# Design review: a minibinder for a Halosegnis protein-tyrosine-phosphatase

The target was a protein-tyrosine-phosphatase from Halosegnis.

Target sequence: MDERAGLALTEIEPELFLGNVHAAKGGHGREFNHVLTVSESTQPLTTDHQPLQDNQTISYEQSEAAVELARERYREEGSLLIHCSAGLSRGVTVMATMLTAEGVYPSFEYAVAKIQQSQPEAYPNPALLEQAERYLGRNIEQSVVHHGR

Starting binder: QELSEEEAREAFLELFKPAIRLILELESRKNDGKSEESMKKLNEIYSKFSKAGEEGYDINELLKEMKELIEFIKKQ

Predicted structure:
């Protein structure tokens, strides 16, 4: 069942946004210099597209490419939106991995907790956590990421 | 007073996200370096927790350190 019908758009760090599909469609009064779409289909505002599967068929190569592109765009001047369909799994995972790899946050678990402060429904799929573990080269405590769910 | 290792690990995990939330809330209302200090302490405690099995750290001591950190943050 699709439980979400409206815009989800949250600023996690200055000029860094997490959102659902509606955030990338526009018409909500915000504009972004870069829009990274990590769900299957591009949207009107999309500037970069790195689709990821939200299940165990996810490719490490695609996960790595999405994180690398997110890091590149984050380092550039201007605003960055990272989004997927619901804004709760793929976008969260890419953003948390990026922020950890860039040293903004000290761990993936910390990054997810920060995002959950604004998006308490954020729930990175376990298969995506496996890709993030591989990218970061360290174990992610899934029990910490999903505690309380 | 002391928990089994399994009980102490679960108690520690239950405190991790609350600790992060408190640090972030402190950062949002004060710019006096206490949130940064707390983040460093949390990272040190968590690093030891993640390696406790191979490095021999006492989980009950780490749990005590976590509780003390939380109390420190709450007093700010």
């Amino acid at each position: 069942m699709d439980e979400r019908a409206g815009l989800a758009l949250t600023e996690i760090e200055p000029e860094l946004f997490l959102g659902n599909v509606h955030a990338a469609k526009g018409g909500h009064g915000r504009e972004f210099n870069h829009v990274l779409t990590v769900s299957e289909s591009t949207q009107p505002l999309t500037t970069d597209h790195q689709p990821l599967q939200d299940n165990q068929t996810i490719s490490y190569e695609q996960s790595e490419a999405a994180v690398e592109l997110a890091r590149e765009r984050y380092r550039e001047e201007g605003s960055l939106l990272i989004h997927c369909s619901a804004g709760l799994s793929r976008g969260v995972t890419v953003m948390a991995t990026m922020l950890t790899a860039e040293g903004v946050y000290p761990s993936f678990e910390y990054a997810v907790a920060k995002i959950q402060q604004s998006q308490p429904e954020a729930y990175p799929n376990p298969a995506l956590l496996e890709q993030a573990e591989r990218y970061l080269g360290r174990n992610i405590e899934q029990s910490v990421v999903h505690h309380g769910r | 007073q002391e928990l089994s290792e399994e009980e102490a690990r679960e108690a520690f995990l239950e405190l991790f996200k609350p600790a992060i939330r408190l640090i972030l809330e402190l950062e949002s209302r004060k710019n006096d370096g206490k949130s940064e200090e707390s983040m460093k302490k949390l990272n040190e405690i968590y690093s030891k927790f993640s390696k406790a099995g191979e490095e021999g750290y006492d989980i009950n001591e780490l749990l005590k350190e976590m509780k003390e950190l939380i109390e420190f943050i709450k007093k700010q």

None of these binders was made or assayed, so every structure and binding effect is a prediction.

## Binder position 24 and the second helix

The first mutant, L24→Q + Y46→W, scored below the starting binder, which remained the parent. It put a polar amide on helix 1 and a larger ring on helix 2. Neither design could be placed reliably on the target, so no contacts explained the difference.

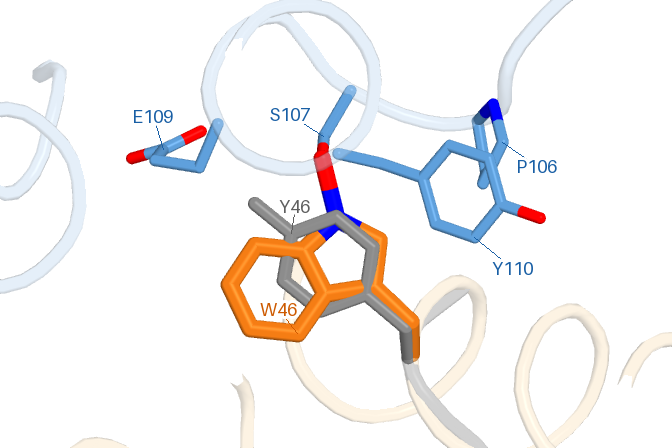
Y46→W near target P106, S107, E109 and Y110, with the old binder overlaid on the new pose; old side chains are gray, new ones orange and target residues blue. Dashes in these pictures mark polar contacts in a single prediction; the text goes by what most predictions agree on, which may be fewer bonds.

L13→S + L24→E was disfavored by the calculation and dropped. Two helix 1 leucines gave way to a small hydroxyl side chain and an acid, and the binding mode remained unresolved.

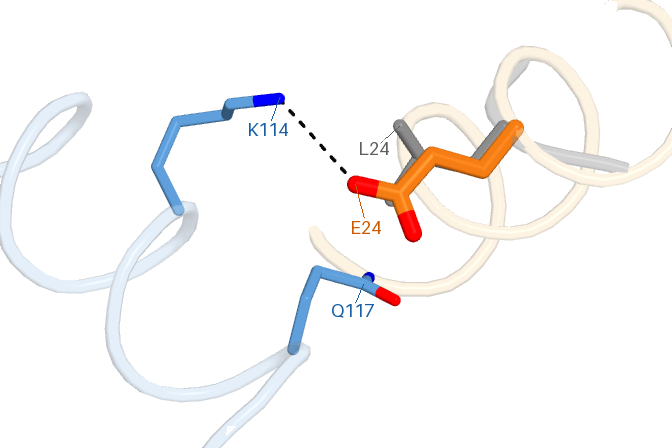
L24→E near target K114 and Q117, with the old binder overlaid on the new pose.

L24→I + S50→R was predicted to stabilize the complex and became the parent. The binder now had a defined position: I24 rested against target K114, while R50 on helix 2 met target E141, despite lying near the positive charge of target R138. Either substitution, or both, could have been responsible.

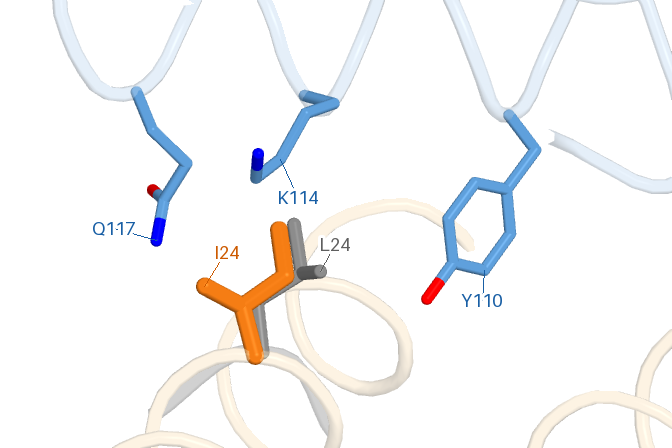
L24→I with target Y110, K114 and Q117.

## Around target E109, Y110 and V144

E6→A + A11→K + F16→L, all on helix 1, scored above the parent and was kept. Positions 6 and 11 made no lasting target contact before or after. F16 had touched target E109 and V144, whereas the smaller leucine reached only V144. Binder L13 shifted from target H147 to E141, and binder K17 and I24 picked up target V144 and Y110, respectively. Binder R21 lost target Q117, and binder Y46 lost target V144. Removing the ring may have let the helix settle differently.

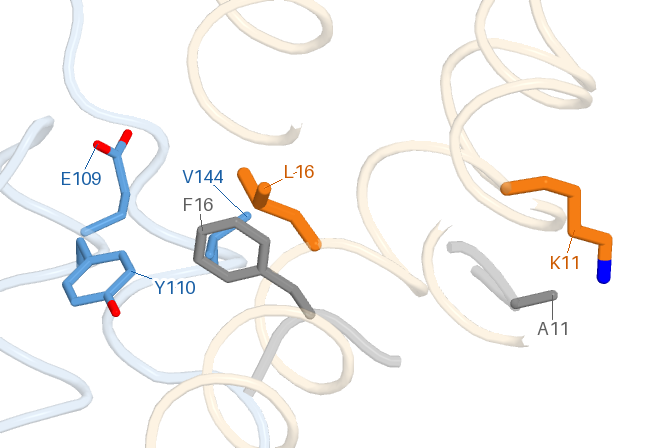
F16→L + A11→K with target E109, Y110 and V144.

On helix 2, L42→I + Y46→H was predicted to be beneficial and was carried forward. I42 gave up the leucine's contact with target Y110, and H46 stayed against target E109 without the tyrosine's hydrogen bond. Binder I23 now reached target Y110, which may have offset those losses.

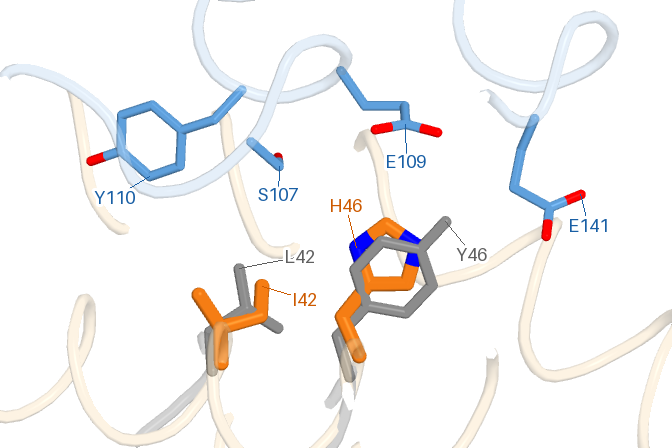
Y46→H + L42→I with target S107, E109, Y110 and E141.

## Target A113, K114 and the C-terminal segment

K17→H + I24→Q was strongly disfavored and was discarded. In the parent, K17 lay against target V144 and hydrogen-bonded to target Q116 and the backbone of V144, V145 and H147. Binder I24 nestled among target Y110, A113 and K114. The mutant had no dependable placement, plausibly because histidine lacked lysine's reach and glutamine brought polarity to a packing site.

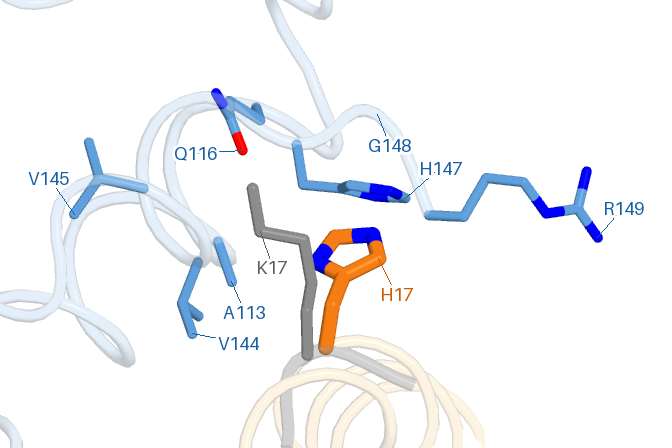
K17→H overlaid on the parent's pose, near target Q116, V144, V145 and H147.

R21→F + N43→L scored far below the parent, which was retained. On helix 1, F21 exchanged the arginine's hydrogen bond to the backbone of target G148 for packing against target A113 and Q117. On helix 2, L43 touched target P106 as the asparagine had. Binder L13 lost target V144 and binder I23 lost target Y110, suggesting that the added hydrophobic bulk disturbed the fit elsewhere.

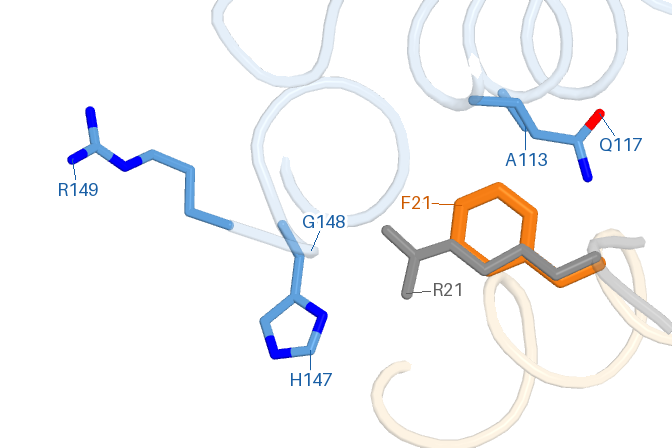
R21→F with target A113, Q117 and G148.

## From the target's R138 loop to its Y110 helix

R50→K was expected to hurt substantially and was not kept. The arginine had lain against target R138 despite their like charges. The lysine instead formed a salt bridge with target E109 and a hydrogen bond to the backbone of target N139, while binder E27 paired with target K114. These apparently attractive contacts did not explain the result.

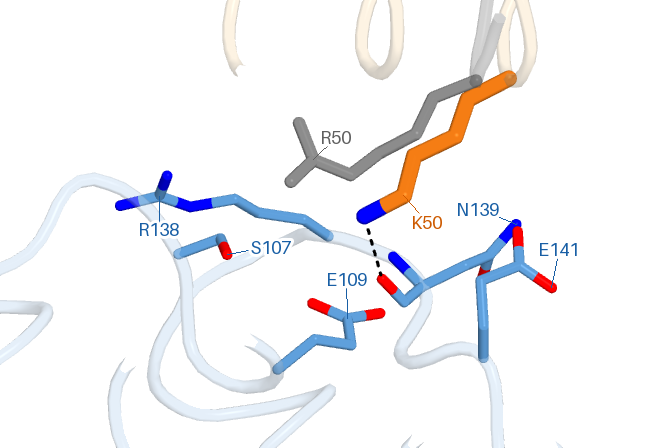
R50→K with target E109, R138 and N139.

K17→F was predicted to be strongly deleterious, leaving the parent unchanged. No reliable binding mode emerged. A phenyl ring cannot donate hydrogen bonds, so losing the lysine's links to target Q116 and the C-terminal backbone was the likely cause.

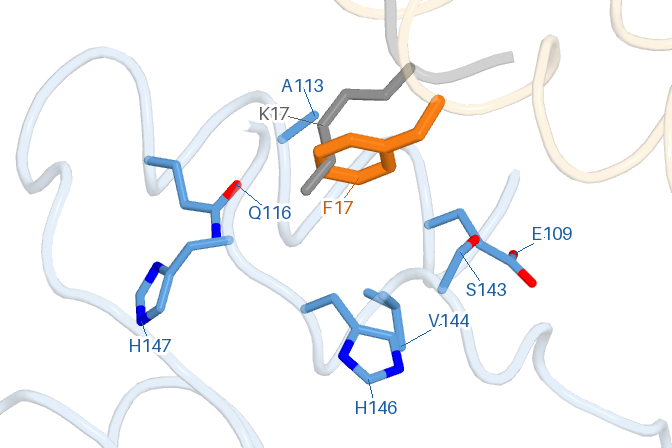
K17→F with target A113, Q116, V144 and H147.

R21→I + I24→D was predicted to destabilize the complex severely and was dropped. The binder's position became uncertain. Isoleucine could not reproduce the arginine's hydrogen bond to target G148, and aspartate probably suited the packing site at position 24 poorly, even with the positive target K114 nearby.

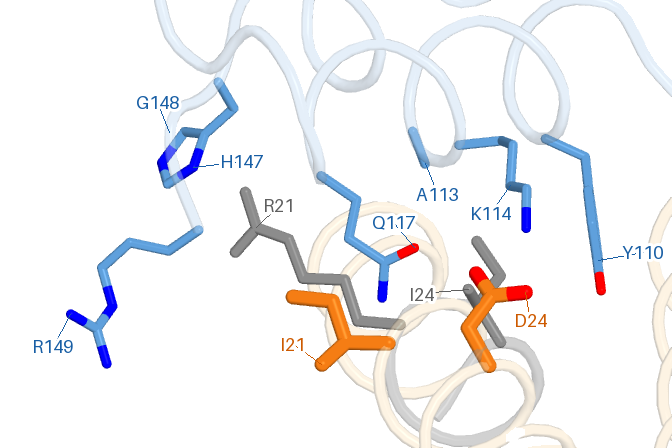
I24→D + R21→I overlaid on the parent's pose, near target Y110, A113, K114 and G148.

I24→Q alone scored far below the parent and was also set aside. This substitution was enough to leave the binder without a defined placement. The target's Y110 ring, A113 methyl group and K114 hydrocarbon stem apparently preferred a nonpolar partner to an amide.

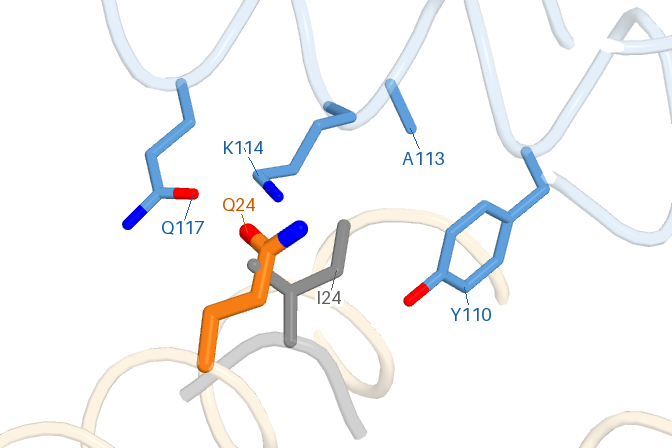
I24→Q with target Y110, A113, K114 and Q117.

## The second helix and target P106

The calculation strongly disfavored M39→I + F49→I, and the parent stood. Like the methionine, I39 contacted target P106 and Y110, while I49 lost the phenylalanine's glancing contact with target E141. Binder E27 gained a hydrogen bond to target Y110, and binder H46 gained packing and a hydrogen bond with target E141. However, binder I23 and N43 came away from target Y110 and P106, respectively, which may have cost more.

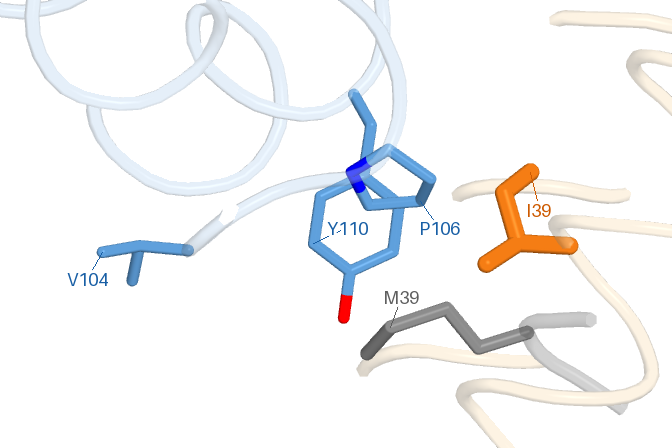
M39→I with target V104, P106 and Y110.

Q1→N + N43→K was expected to help and became the parent. Position 1, in the binder's N-terminal loop, had no persistent target contact in either form, and K43 leaned on target P106 as N43 had. The contacts offered no clear reason for the gain.

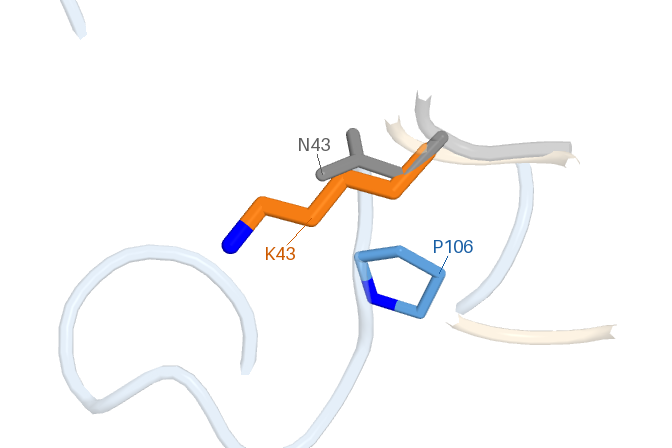
N43→K beside target P106.

## Along the binder's first helix

L13→R + E27→Q was predicted to be highly deleterious and was rejected. L13 had sat against target E141 and V144, while E27 had only grazed target Y110 and K114. The mutant could not be positioned with confidence. A long, charged side chain may have fitted poorly beside the target valine, though its effect was not separated from the loss of the acid.

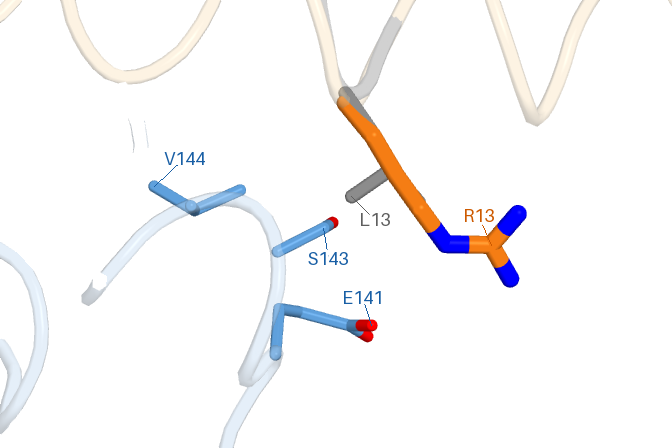
L13→R overlaid on the parent's pose, near target E141, S143 and V144.

I24→S + E27→Q scored far below the parent and was not retained. Its binding mode was likewise unresolved. Serine was probably too small and polar to replace isoleucine against target Y110, A113 and K114, although E27→Q could have contributed.

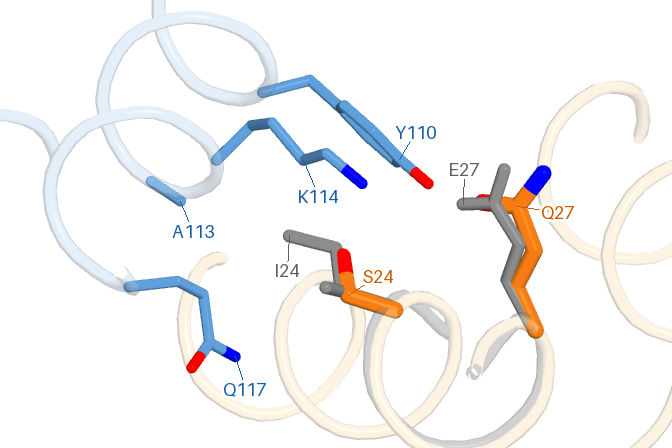
I24→S + E27→Q overlaid on the parent's pose, near target Y110, A113 and K114.

L16→V + K17→E + K43→R was expected to hurt greatly and was discarded. No convincing arrangement on the target remained. The substitutions shortened a side chain that had touched target V144, reversed the charge at position 17 and enlarged the residue beside target P106. Glutamate's inability to donate the lysine's hydrogen bonds was one plausible cause.

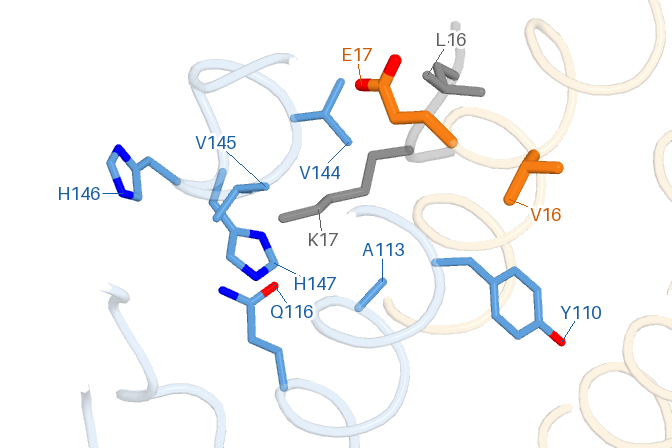
K17→E + L16→V with target Q116, V144, V145 and H147.

## Between target P106 and Y110

M39→Q, on helix 2, was predicted to stabilize the complex and was kept. Glutamine preserved the methionine's packing against target P106 and Y110 and added a hydrogen bond to that tyrosine. Binder K17 also gained contact with target A113. An unbranched side chain with a polar tip seemed well matched to this site.

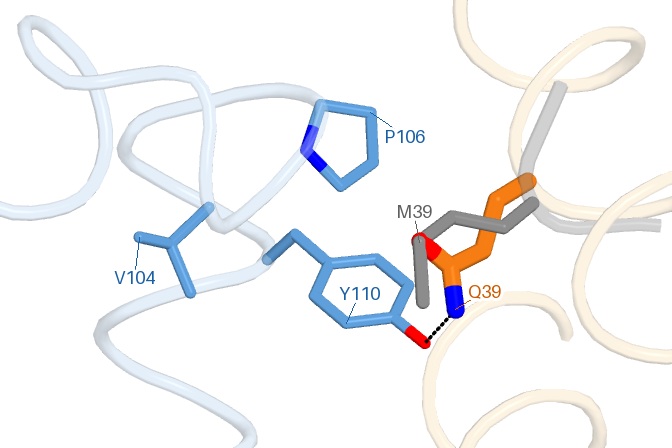
M39→Q with target V104, P106 and Y110.

## The whole interface

The M39→Q mutant was the best design overall and scored far above the start. It carried Q1→N + E6→A + A11→K + F16→L + L24→I + M39→Q + L42→I + N43→K + Y46→H + S50→R, and its interface was modelled with confidence.

Final binder: NELSEAEAREKFLELLKPAIRLIIELESRKNDGKSEESQKKIKEIHSKFRKAGEEGYDINELLKEMKELIEFIKKQ

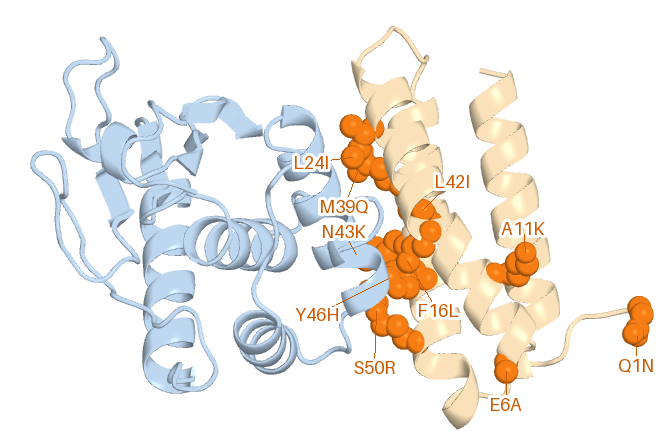
The final complex, with the target in pale blue, the binder in pale orange and side chains that differ from the start as orange spheres.

The predictions favored a binder whose first helix supplied both a polar and a nonpolar anchor. Lysine at position 17 offered a long hydrogen-bond donor to target Q116 and the C-terminal backbone, while isoleucine at 24 fitted against target Y110, A113 and K114. Single substitutions supported both choices. Around them, binder L13 and L16 covered target V144, and binder I20 and I23 met target Y110. Binder E27 formed a salt bridge with target K114, despite lying near target E13.

On the second helix, the calculation favored glutamine over methionine at 39 and arginine over lysine at 50. Binder K43 against target P106 and binder H46 against target E109 completed that face, though neither was assessed alone.

The predictions argued against polar or acidic residues at 24, against replacing K17 and, less directly, against disturbing the packing of L13 and I23. Extra salt bridges or hydrogen bonds did not by themselves signal better predicted binding.